# Side-chain substitutions in a minibinder against a Solanoideae disease resistance protein

The binder covers a surface near the start of the target chain, made of a β-strand, a run of loop residues, and a short helix with the loop that follows it. The target is a disease resistance protein from Solanoideae, or possibly one domain of it, and the binder is an 80-residue minibinder.

Target sequence: MLKVSDCGKWRNLMSTSVGRGALNLRILKIDGCQSMEEVITKEEQQGEGTMTLFPLLEELKLWDLPKLGHFFLTNEALEFPFLREVLIDDCPEMKTFVQQGISVSTPSLKWVNYDDKVKLDDLNTWTQQRFTSQVCLV

Starting binder sequence: NNYVVMEIETKDLTVIVELTKEGKAIVTFQSGKYIKIVTIPEDVLRKLKSLIFVVALEEDPKLPTAEDKIDYLYKTLKAQ

Predicted complex (target, then binder):
């Protein structure tokens, strides 16, 4: 598990190379980080083209992140084969999980924001639909 | 009042980081009964957070045990 809270000056959590090396991370929680704009930052020199970050990730919780615009601004498709639970709440600027039109495959996803009626197996599509609904309800 | 800003838990390693009002980071490394504590400035924590992530979360044959990871990180942070 990695949990990060109230890191007021951090603009991101880690680079792609660090995220690829976190082979055993099952739970990632980030809350209250007022300056965080992305969770994963792209490395200019590294272009391995891997589609898997946190390959054993089971739970992702992002909460109270007012400046978070995306999880990882990438044009490469991602896959989270074991991700079962997602919470994305109080993230008003988060329009997409990755770049628009890019796939984030979540074949094991059981519920998002405590809703077990979600049929989406693509987290980027869910994130974009959430943002659109949030704007319409304001 | 100190507050927890980072927590890493693996099968055999715990890393807890607390911030003080004075701008210090108290880093506690633990594996069972093996415990090391170091205090560093907050700006040093921001500089070295990626090293803490890499050592704690990756498998490295040069640091095969949690105690080896603790010794490496403790020594590195203490030298700051």
């Amino acid at each position: 598990m990695l949990k990060v809270s109230d890191c007021g000056k951090w603009r991101n959590l880690m680079s792609t190379s660090v995220g690829r090396g976190a082979l055993n991370l099952r739970i990632l929680k980030i809350d209250g980080c007022q300056s965080m704009e992305e969770v994963i930052t792209k490395e200019e020199q590294q272009g391995e083209g891997t589609m898997t970050l946190f390959p054993l990730l089971e739970e992702l919780k992002l909460w109270d992140l007012p400046k978070l615009g995306h999880f990882f601004l990438t044009n490469e498709a991602l896959e989270f084969p074991f991700l079962r639970e997602v919470l994305i709440d109080d993230c008003p600027e988060m329009k997409t999980f990755v770049q628009q039109g890019i796939s984030v495959s979540t074949p094991s996803l059981k519920w998002v924001n405590y809703d077990d009626k979600v049929k989406l197996d693509d987290l980027n599509t869910w994130t974009q639909q959430r943002f659109t609904s949030q704007v319409c309800l304001v | 009042n100190n507050y927890v800003v980072m927590e890493i838990e693996t099968k055999d390693l715990t890393v807890i980081v607390e911030l003080t009002k004075e701008g210090k980071a108290i880093v506690t490394f633990q594996s069972g009964k093996y415990i090391k504590i170091v205090t560093i400035p907050e700006d040093v924590l921001r500089k070295l957070k990626s090293l803490i992530f890499v050592v704690a979360l990756e498998e490295d044959p040069k640091l095969p045990t949690a105690e080896d990871k603790i010794d490496y990180l403790y020594k590195t942070l203490k030298a700051q």

Every structure and outcome here is computed, with nothing measured in a laboratory. Each mutant is made from, and compared with, the best design so far, called the reference. Target residues are always marked as such; all others belong to the binder.

## F53V

What happens when F53, in the binder's first helix, shrinks to valine?

Predicted binding stays about the same, so the starting design remains the reference. Phenylalanine lies against target L2, L13 and M14, whereas valine reaches only target L2. Other contacts shift, with M6 meeting target V4 and S50 meeting target V18, which may offset the loss.

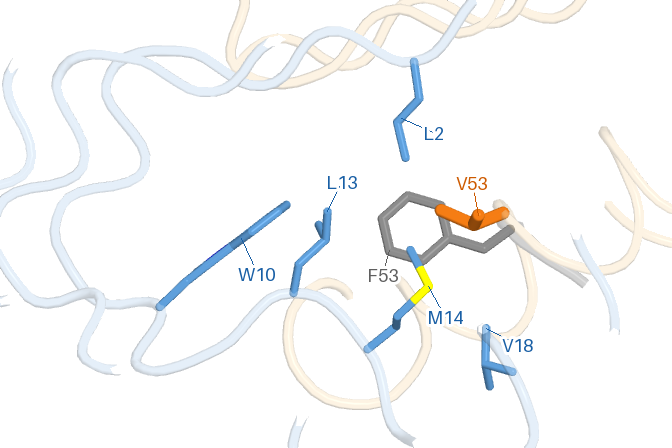
F53V, with the old side chain in gray, the new one in orange, and target L2, W10, L13, M14 and V18 in blue. Only one of the repeated predictions is pictured each time, with dashes for its possible hydrogen bonds; some don't hold up in repeat predictions, and the text doesn't count them.

## E59Y

Does it matter if the loop residue E59 becomes tyrosine?

Hardly: the mutant is predicted to bind about as tightly and is not kept. Glutamate donates or accepts a hydrogen bond at target N24, while tyrosine finds no lasting partner, suggesting that this bond contributes little.

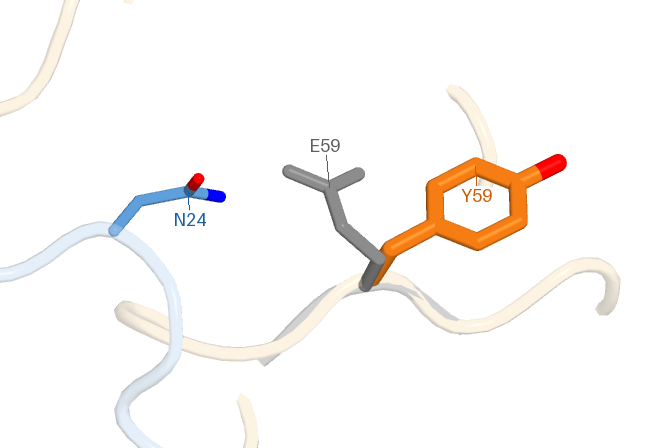
E59Y beside target N24.

## S50G

How does the binder fare with glycine replacing S50 in the first helix?

S50G is predicted to boost binding and becomes the reference. Serine has no consistent contact with the target, and glycine only grazes target V18. Elsewhere, L57 gains a backbone hydrogen bond with target N24 and V5 meets target C7, though E58 leaves target G21. Glycine usually destabilizes helices, but here removing the side chain may let the two proteins settle closer together.

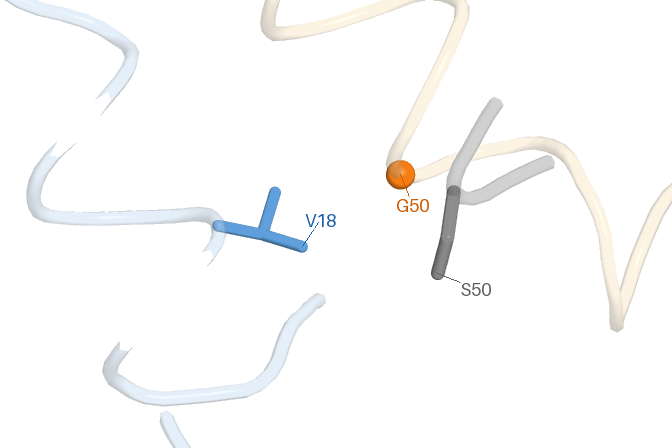
S50G beside target V18.

## Y3A

What follows from trimming Y3, in the first strand, to alanine?

Binding is predicted to change little, and tyrosine stays. Its ring rests against target D6, a contact that alanine loses. The backbone bond from L57 to target N24 also goes, while E42 gains a hydrogen bond to target W10 and E58 returns to target G21. These changes may roughly cancel.

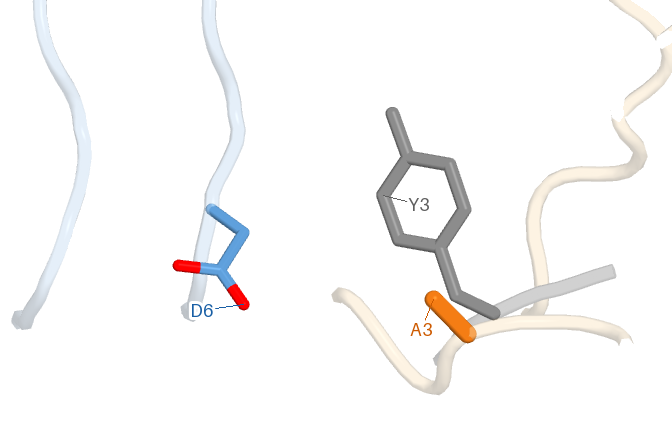
Y3A next to target D6.

## R46L

What is the effect of exchanging the charged R46, in the first helix, for leucine?

The substitution leaves predicted binding essentially level and is not carried forward. Both side chains lie against target W10, so leucine can probably do the same job as the hydrocarbon stem of arginine.

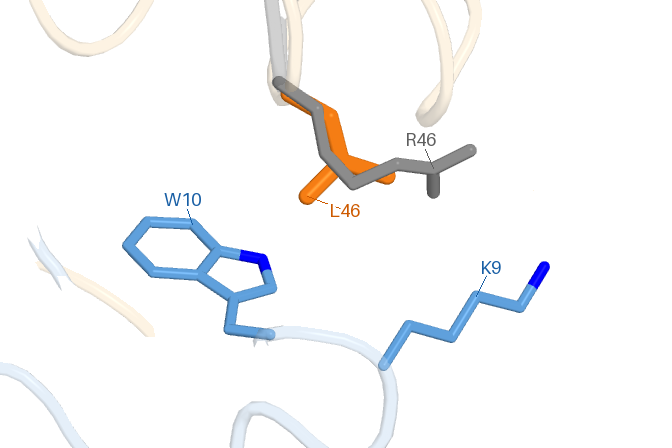
R46L with target K9 and W10.

## E59L

How does leucine compare with glutamate at loop position 59?

The two are predicted to bind about equally, so the S50G design is still the reference. Either residue only brushes target N24, and no other contact changes. As with tyrosine, the result suggests a tolerant position at the rim of the interface.

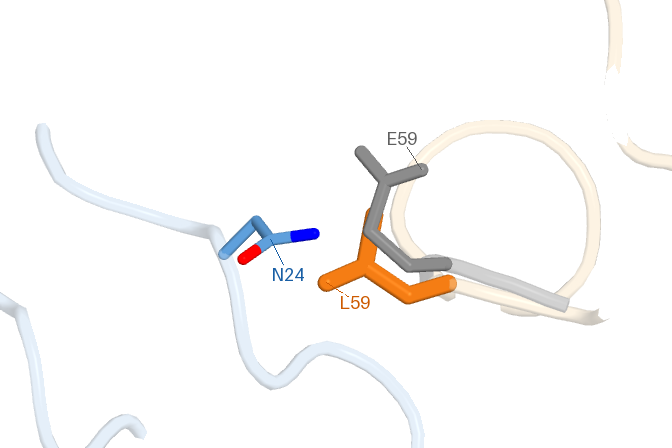
E59L near target N24.

## E9I

Does isoleucine in place of E9, in the first strand, alter binding?

No appreciable change is predicted, and E9 is retained. Both residues touch target M1 and form a backbone hydrogen bond with it. That bond uses no side-chain atoms, which may be why such different residues serve equally well.

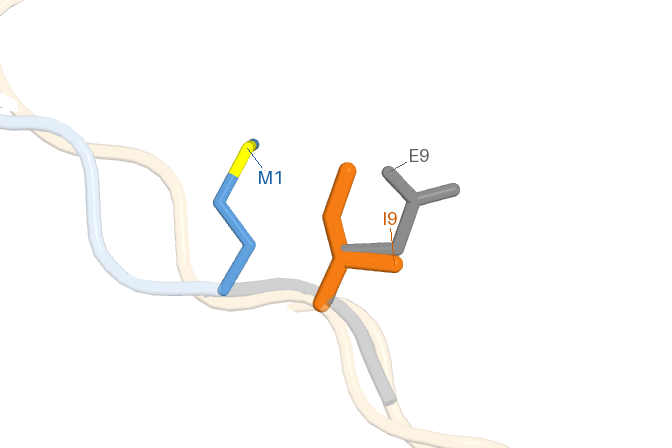
E9I alongside target M1.

## V54L

What happens when V54, in the first helix, lengthens to leucine?

The mutant is predicted to bind more tightly, making S50G/V54L the reference. Valine and leucine both sit against target V18 and G21, so the contacts alone do not explain the gain. Leucine may fill the space beside the target's helix more snugly, and it generally suits a helix better than valine does.

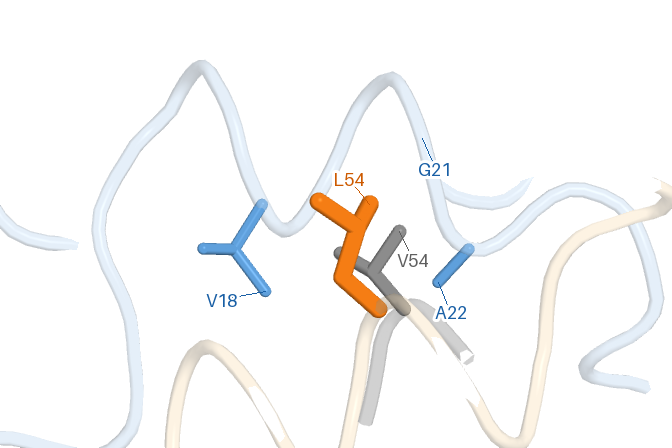
V54L facing target V18, G21 and A22.

## V5E

How does the first strand respond when V5 becomes glutamate?

V5E is predicted to diminish binding and is set aside. The backbone hydrogen bond with target S5 persists, and glutamate adds contacts with target C7 and W10. More contact need not help: it brings a charge beside largely nonpolar groups, and losing valine's β-branched shape may make the strand less stable.

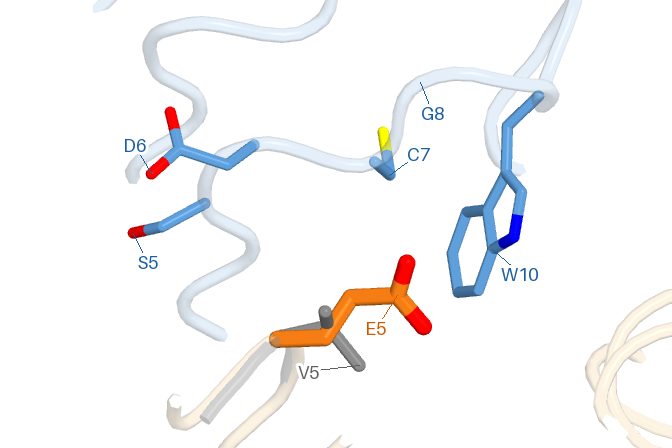
V5E with target S5, D6, C7, G8 and W10.

## M6H

What does histidine do in place of M6, in the middle of that strand?

This mutant is predicted to bind far more weakly, so methionine stays. M6 lies against target L2, but with histidine the binder cannot be placed reliably on the target, leaving no new contacts to interpret. A rigid, polar ring plausibly fits poorly where a flexible, nonpolar chain sits.

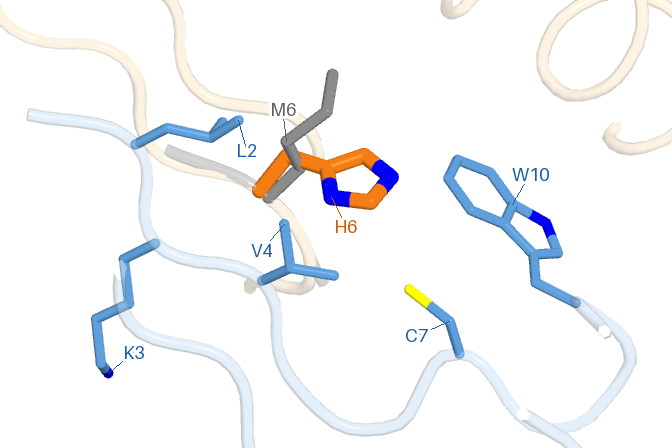
M6H with target L2, K3, V4, C7 and W10.

## R46L on S50G/V54L

How does R46L fare now that the reference carries L54?

Once again predicted binding barely moves, and arginine is kept. In this reference R46 lies near target K9, another positive charge. Leucine removes that pairing and preserves the contact with target W10, so the repulsion seems to cost little.

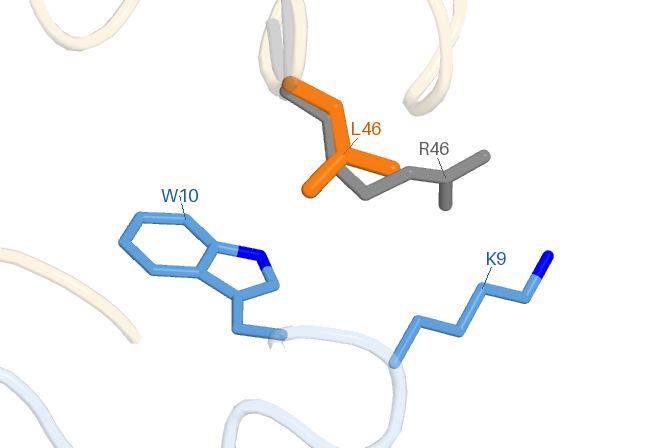
R46L near target K9 and W10.

## F53G

What if F53 is replaced by glycine?

Binding is predicted to weaken sharply, and the reference stands. Here phenylalanine touches target L2, L13, M14 and V18, and glycine holds on to none of them. L57 also loses its backbone bond with target N24. The substitution probably leaves a hollow over this hydrophobic patch, and another glycine so near G50 may loosen the helix.

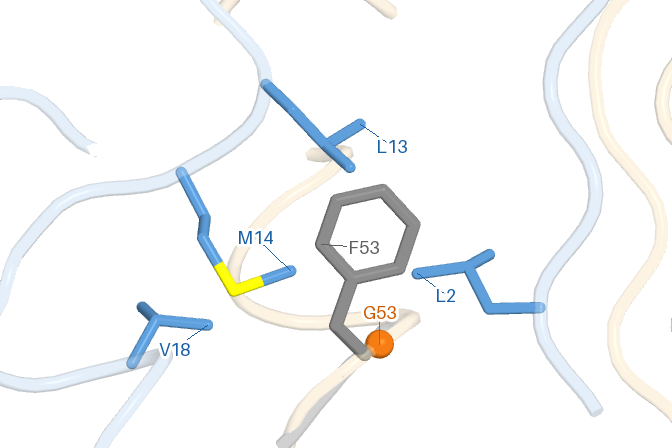
F53G opposite target L2, L13, M14 and V18.

## V5S

How does a small polar residue, serine, compare with V5?

The serine mutant is predicted to bind more weakly and is dropped. Its backbone still pairs with target S5, but the backbone bond between L57 and target N24 disappears. Since serine and glutamate both keep the local pairing and both fall short, valine's nonpolar, strand-favoring side chain is probably what matters.

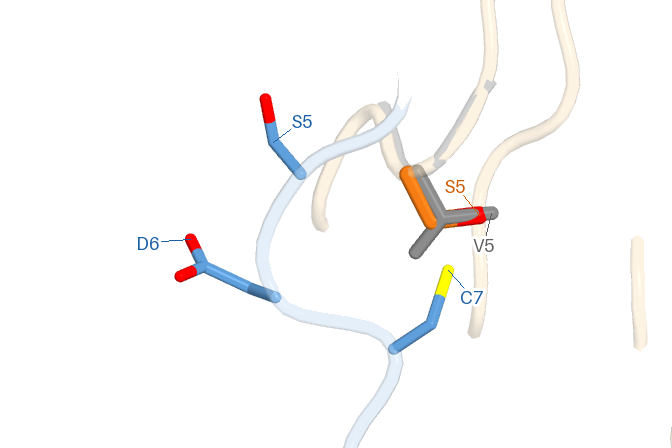
V5S beside target S5, D6 and C7.

## M6Y

What comes of putting tyrosine in place of M6?

M6Y is predicted to diminish binding greatly and is not adopted. Tyrosine reaches target V4 and W10 as well as methionine's partner, target L2. However, L45 and R46 both lose contact with target W10, as though the ring crowds the helix away from it. Together with histidine, this suggests that position 6 accommodates rings poorly.

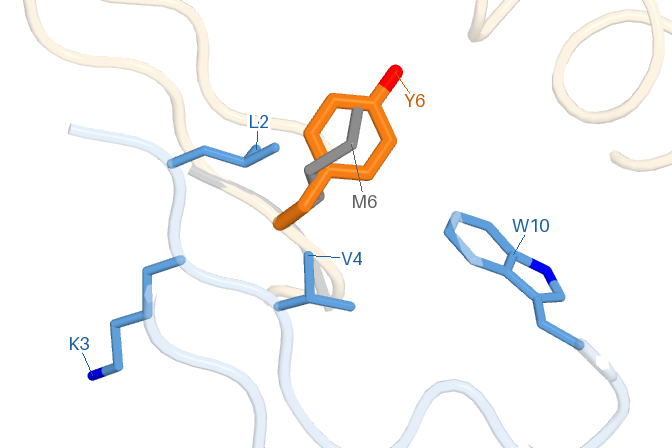
M6Y among target L2, K3, V4 and W10.

## F53R

What happens when arginine takes the place of F53?

Much weaker binding is predicted, so the reference is unchanged. The modelled complex is too uncertain to show what arginine touches. Phenylalanine's partners, target L2, L13, M14 and V18, are all nonpolar, and burying a charge among them would probably be costly.

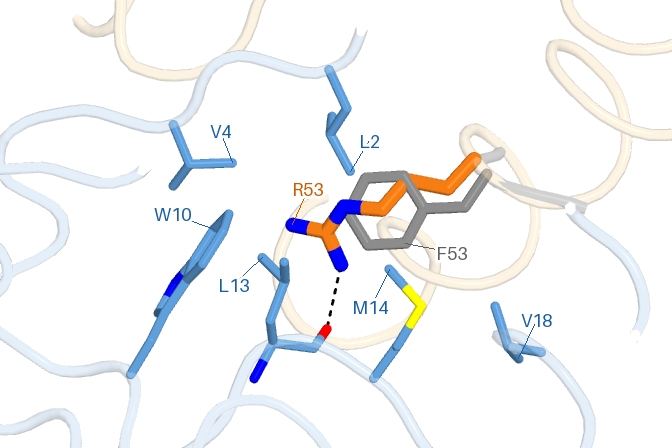
F53R with target L2, V4, W10, L13, M14 and V18.

## F53I

How does the binder fare with isoleucine instead of F53?

It is predicted to bind far more tightly, and S50G/F53I/V54L becomes the reference. Isoleucine keeps the contacts with target L2, L13, M14 and V18. Around it, V5 gains contact with target W10, M6 meets target V4, and K49 forms a hydrogen bond to the backbone of target N12.

Isoleucine may be large enough to cover the patch yet compact enough to let its neighbors approach. Valine, one carbon smaller, reaches less of the patch and makes no clear difference, although that mutant lacks G50 and L54, so the comparison is imperfect.

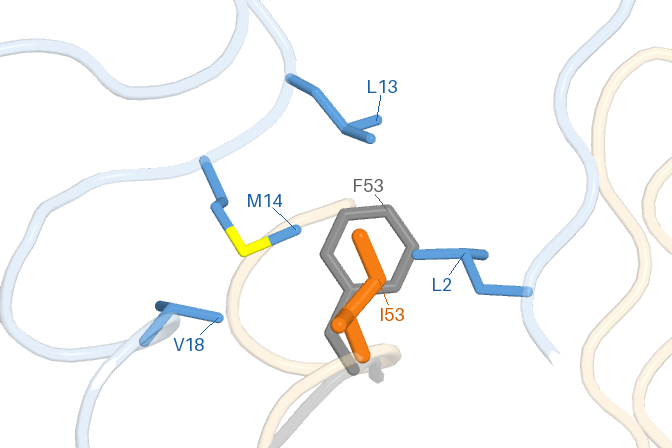
F53I opposite target L2, L13, M14 and V18.

## L57M

Does changing L57, at the end of the first helix, to methionine make a difference?

Predicted binding is much the same, and leucine remains. Both residues rest against target A22 and L25 and make backbone hydrogen bonds with target L23 and N24. Methionine also reaches target M1, with no evident benefit.

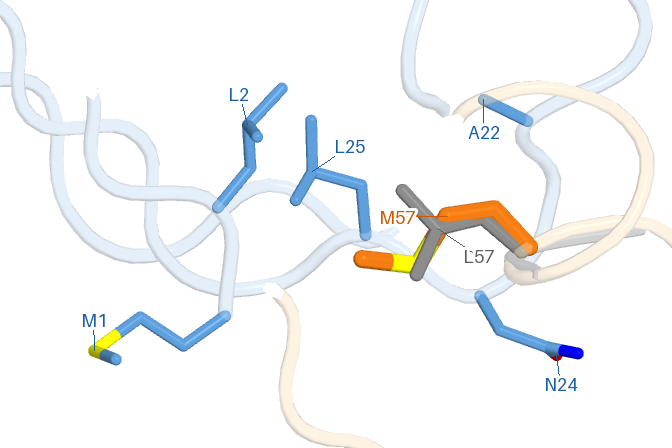
L57M with target M1, L2, A22, N24 and L25.

## Y3F

What is the effect of removing the hydroxyl of Y3 by substituting phenylalanine?

Y3F is predicted to leave binding about where it is and is not kept. The ring still lies against target D6, but the hydrogen bond to that residue's backbone is gone. As the alanine mutant also suggests, little seems to depend on this side chain.

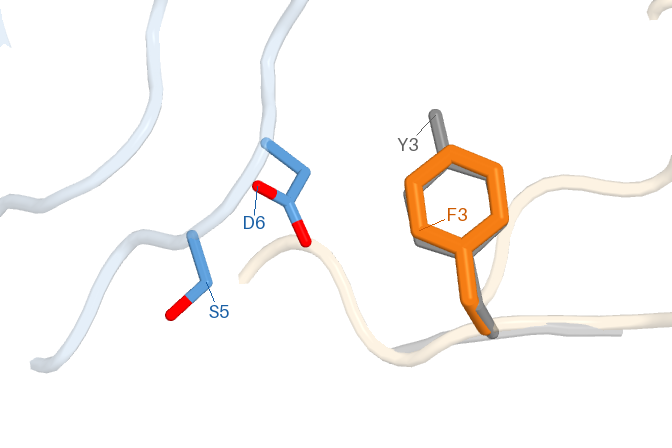
Y3F next to target S5 and D6.

## The best design and what the target favors

The best design in the series is S50G/F53I/V54L. It is predicted to bind far more tightly than the starting design, and its interface is modelled with confidence.

Final binder sequence: NNYVVMEIETKDLTVIVELTKEGKAIVTFQSGKYIKIVTIPEDVLRKLKGLIILVALEEDPKLPTAEDKIDYLYKTLKAQ

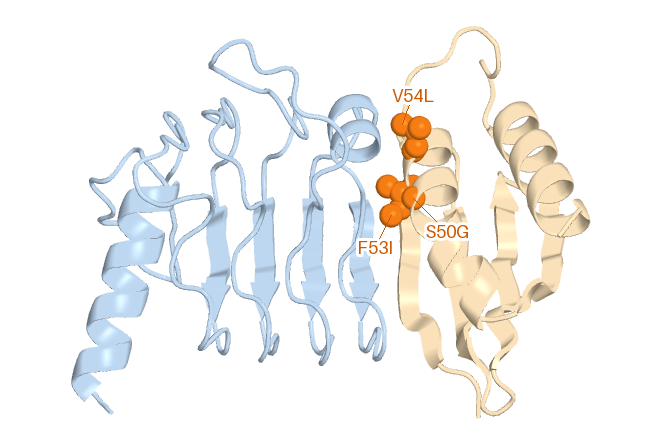
The whole final complex, with the target in pale blue, the binder in pale orange, and the side chains that differ from the start as orange spheres.

The predictions favor a binder that pairs a strand with the target's strand and lays a helix over the adjoining hydrophobic surface. V5, E7 and E9 make the backbone hydrogen bonds, with target S5, K3 and M1 respectively. Position 5 does best with nonpolar, β-branched valine, and position 6 with flexible methionine, which fits against target L2, V4 and W10.

In the helix, the predictions favor glycine at 50, a medium-sized aliphatic side chain, isoleucine, at 53 over target L2, L13, M14 and V18, and leucine at 54 against target V18 and G21. Either leucine or methionine serves at 57. Positions 3, 9, 46 and 59 tolerate the substitutions tried, even where a hydrogen bond or a charge is lost.

The choices to avoid, because they are predicted to diminish binding, are glutamate or serine at 5 and, above all, histidine or tyrosine at 6 and glycine or arginine at 53.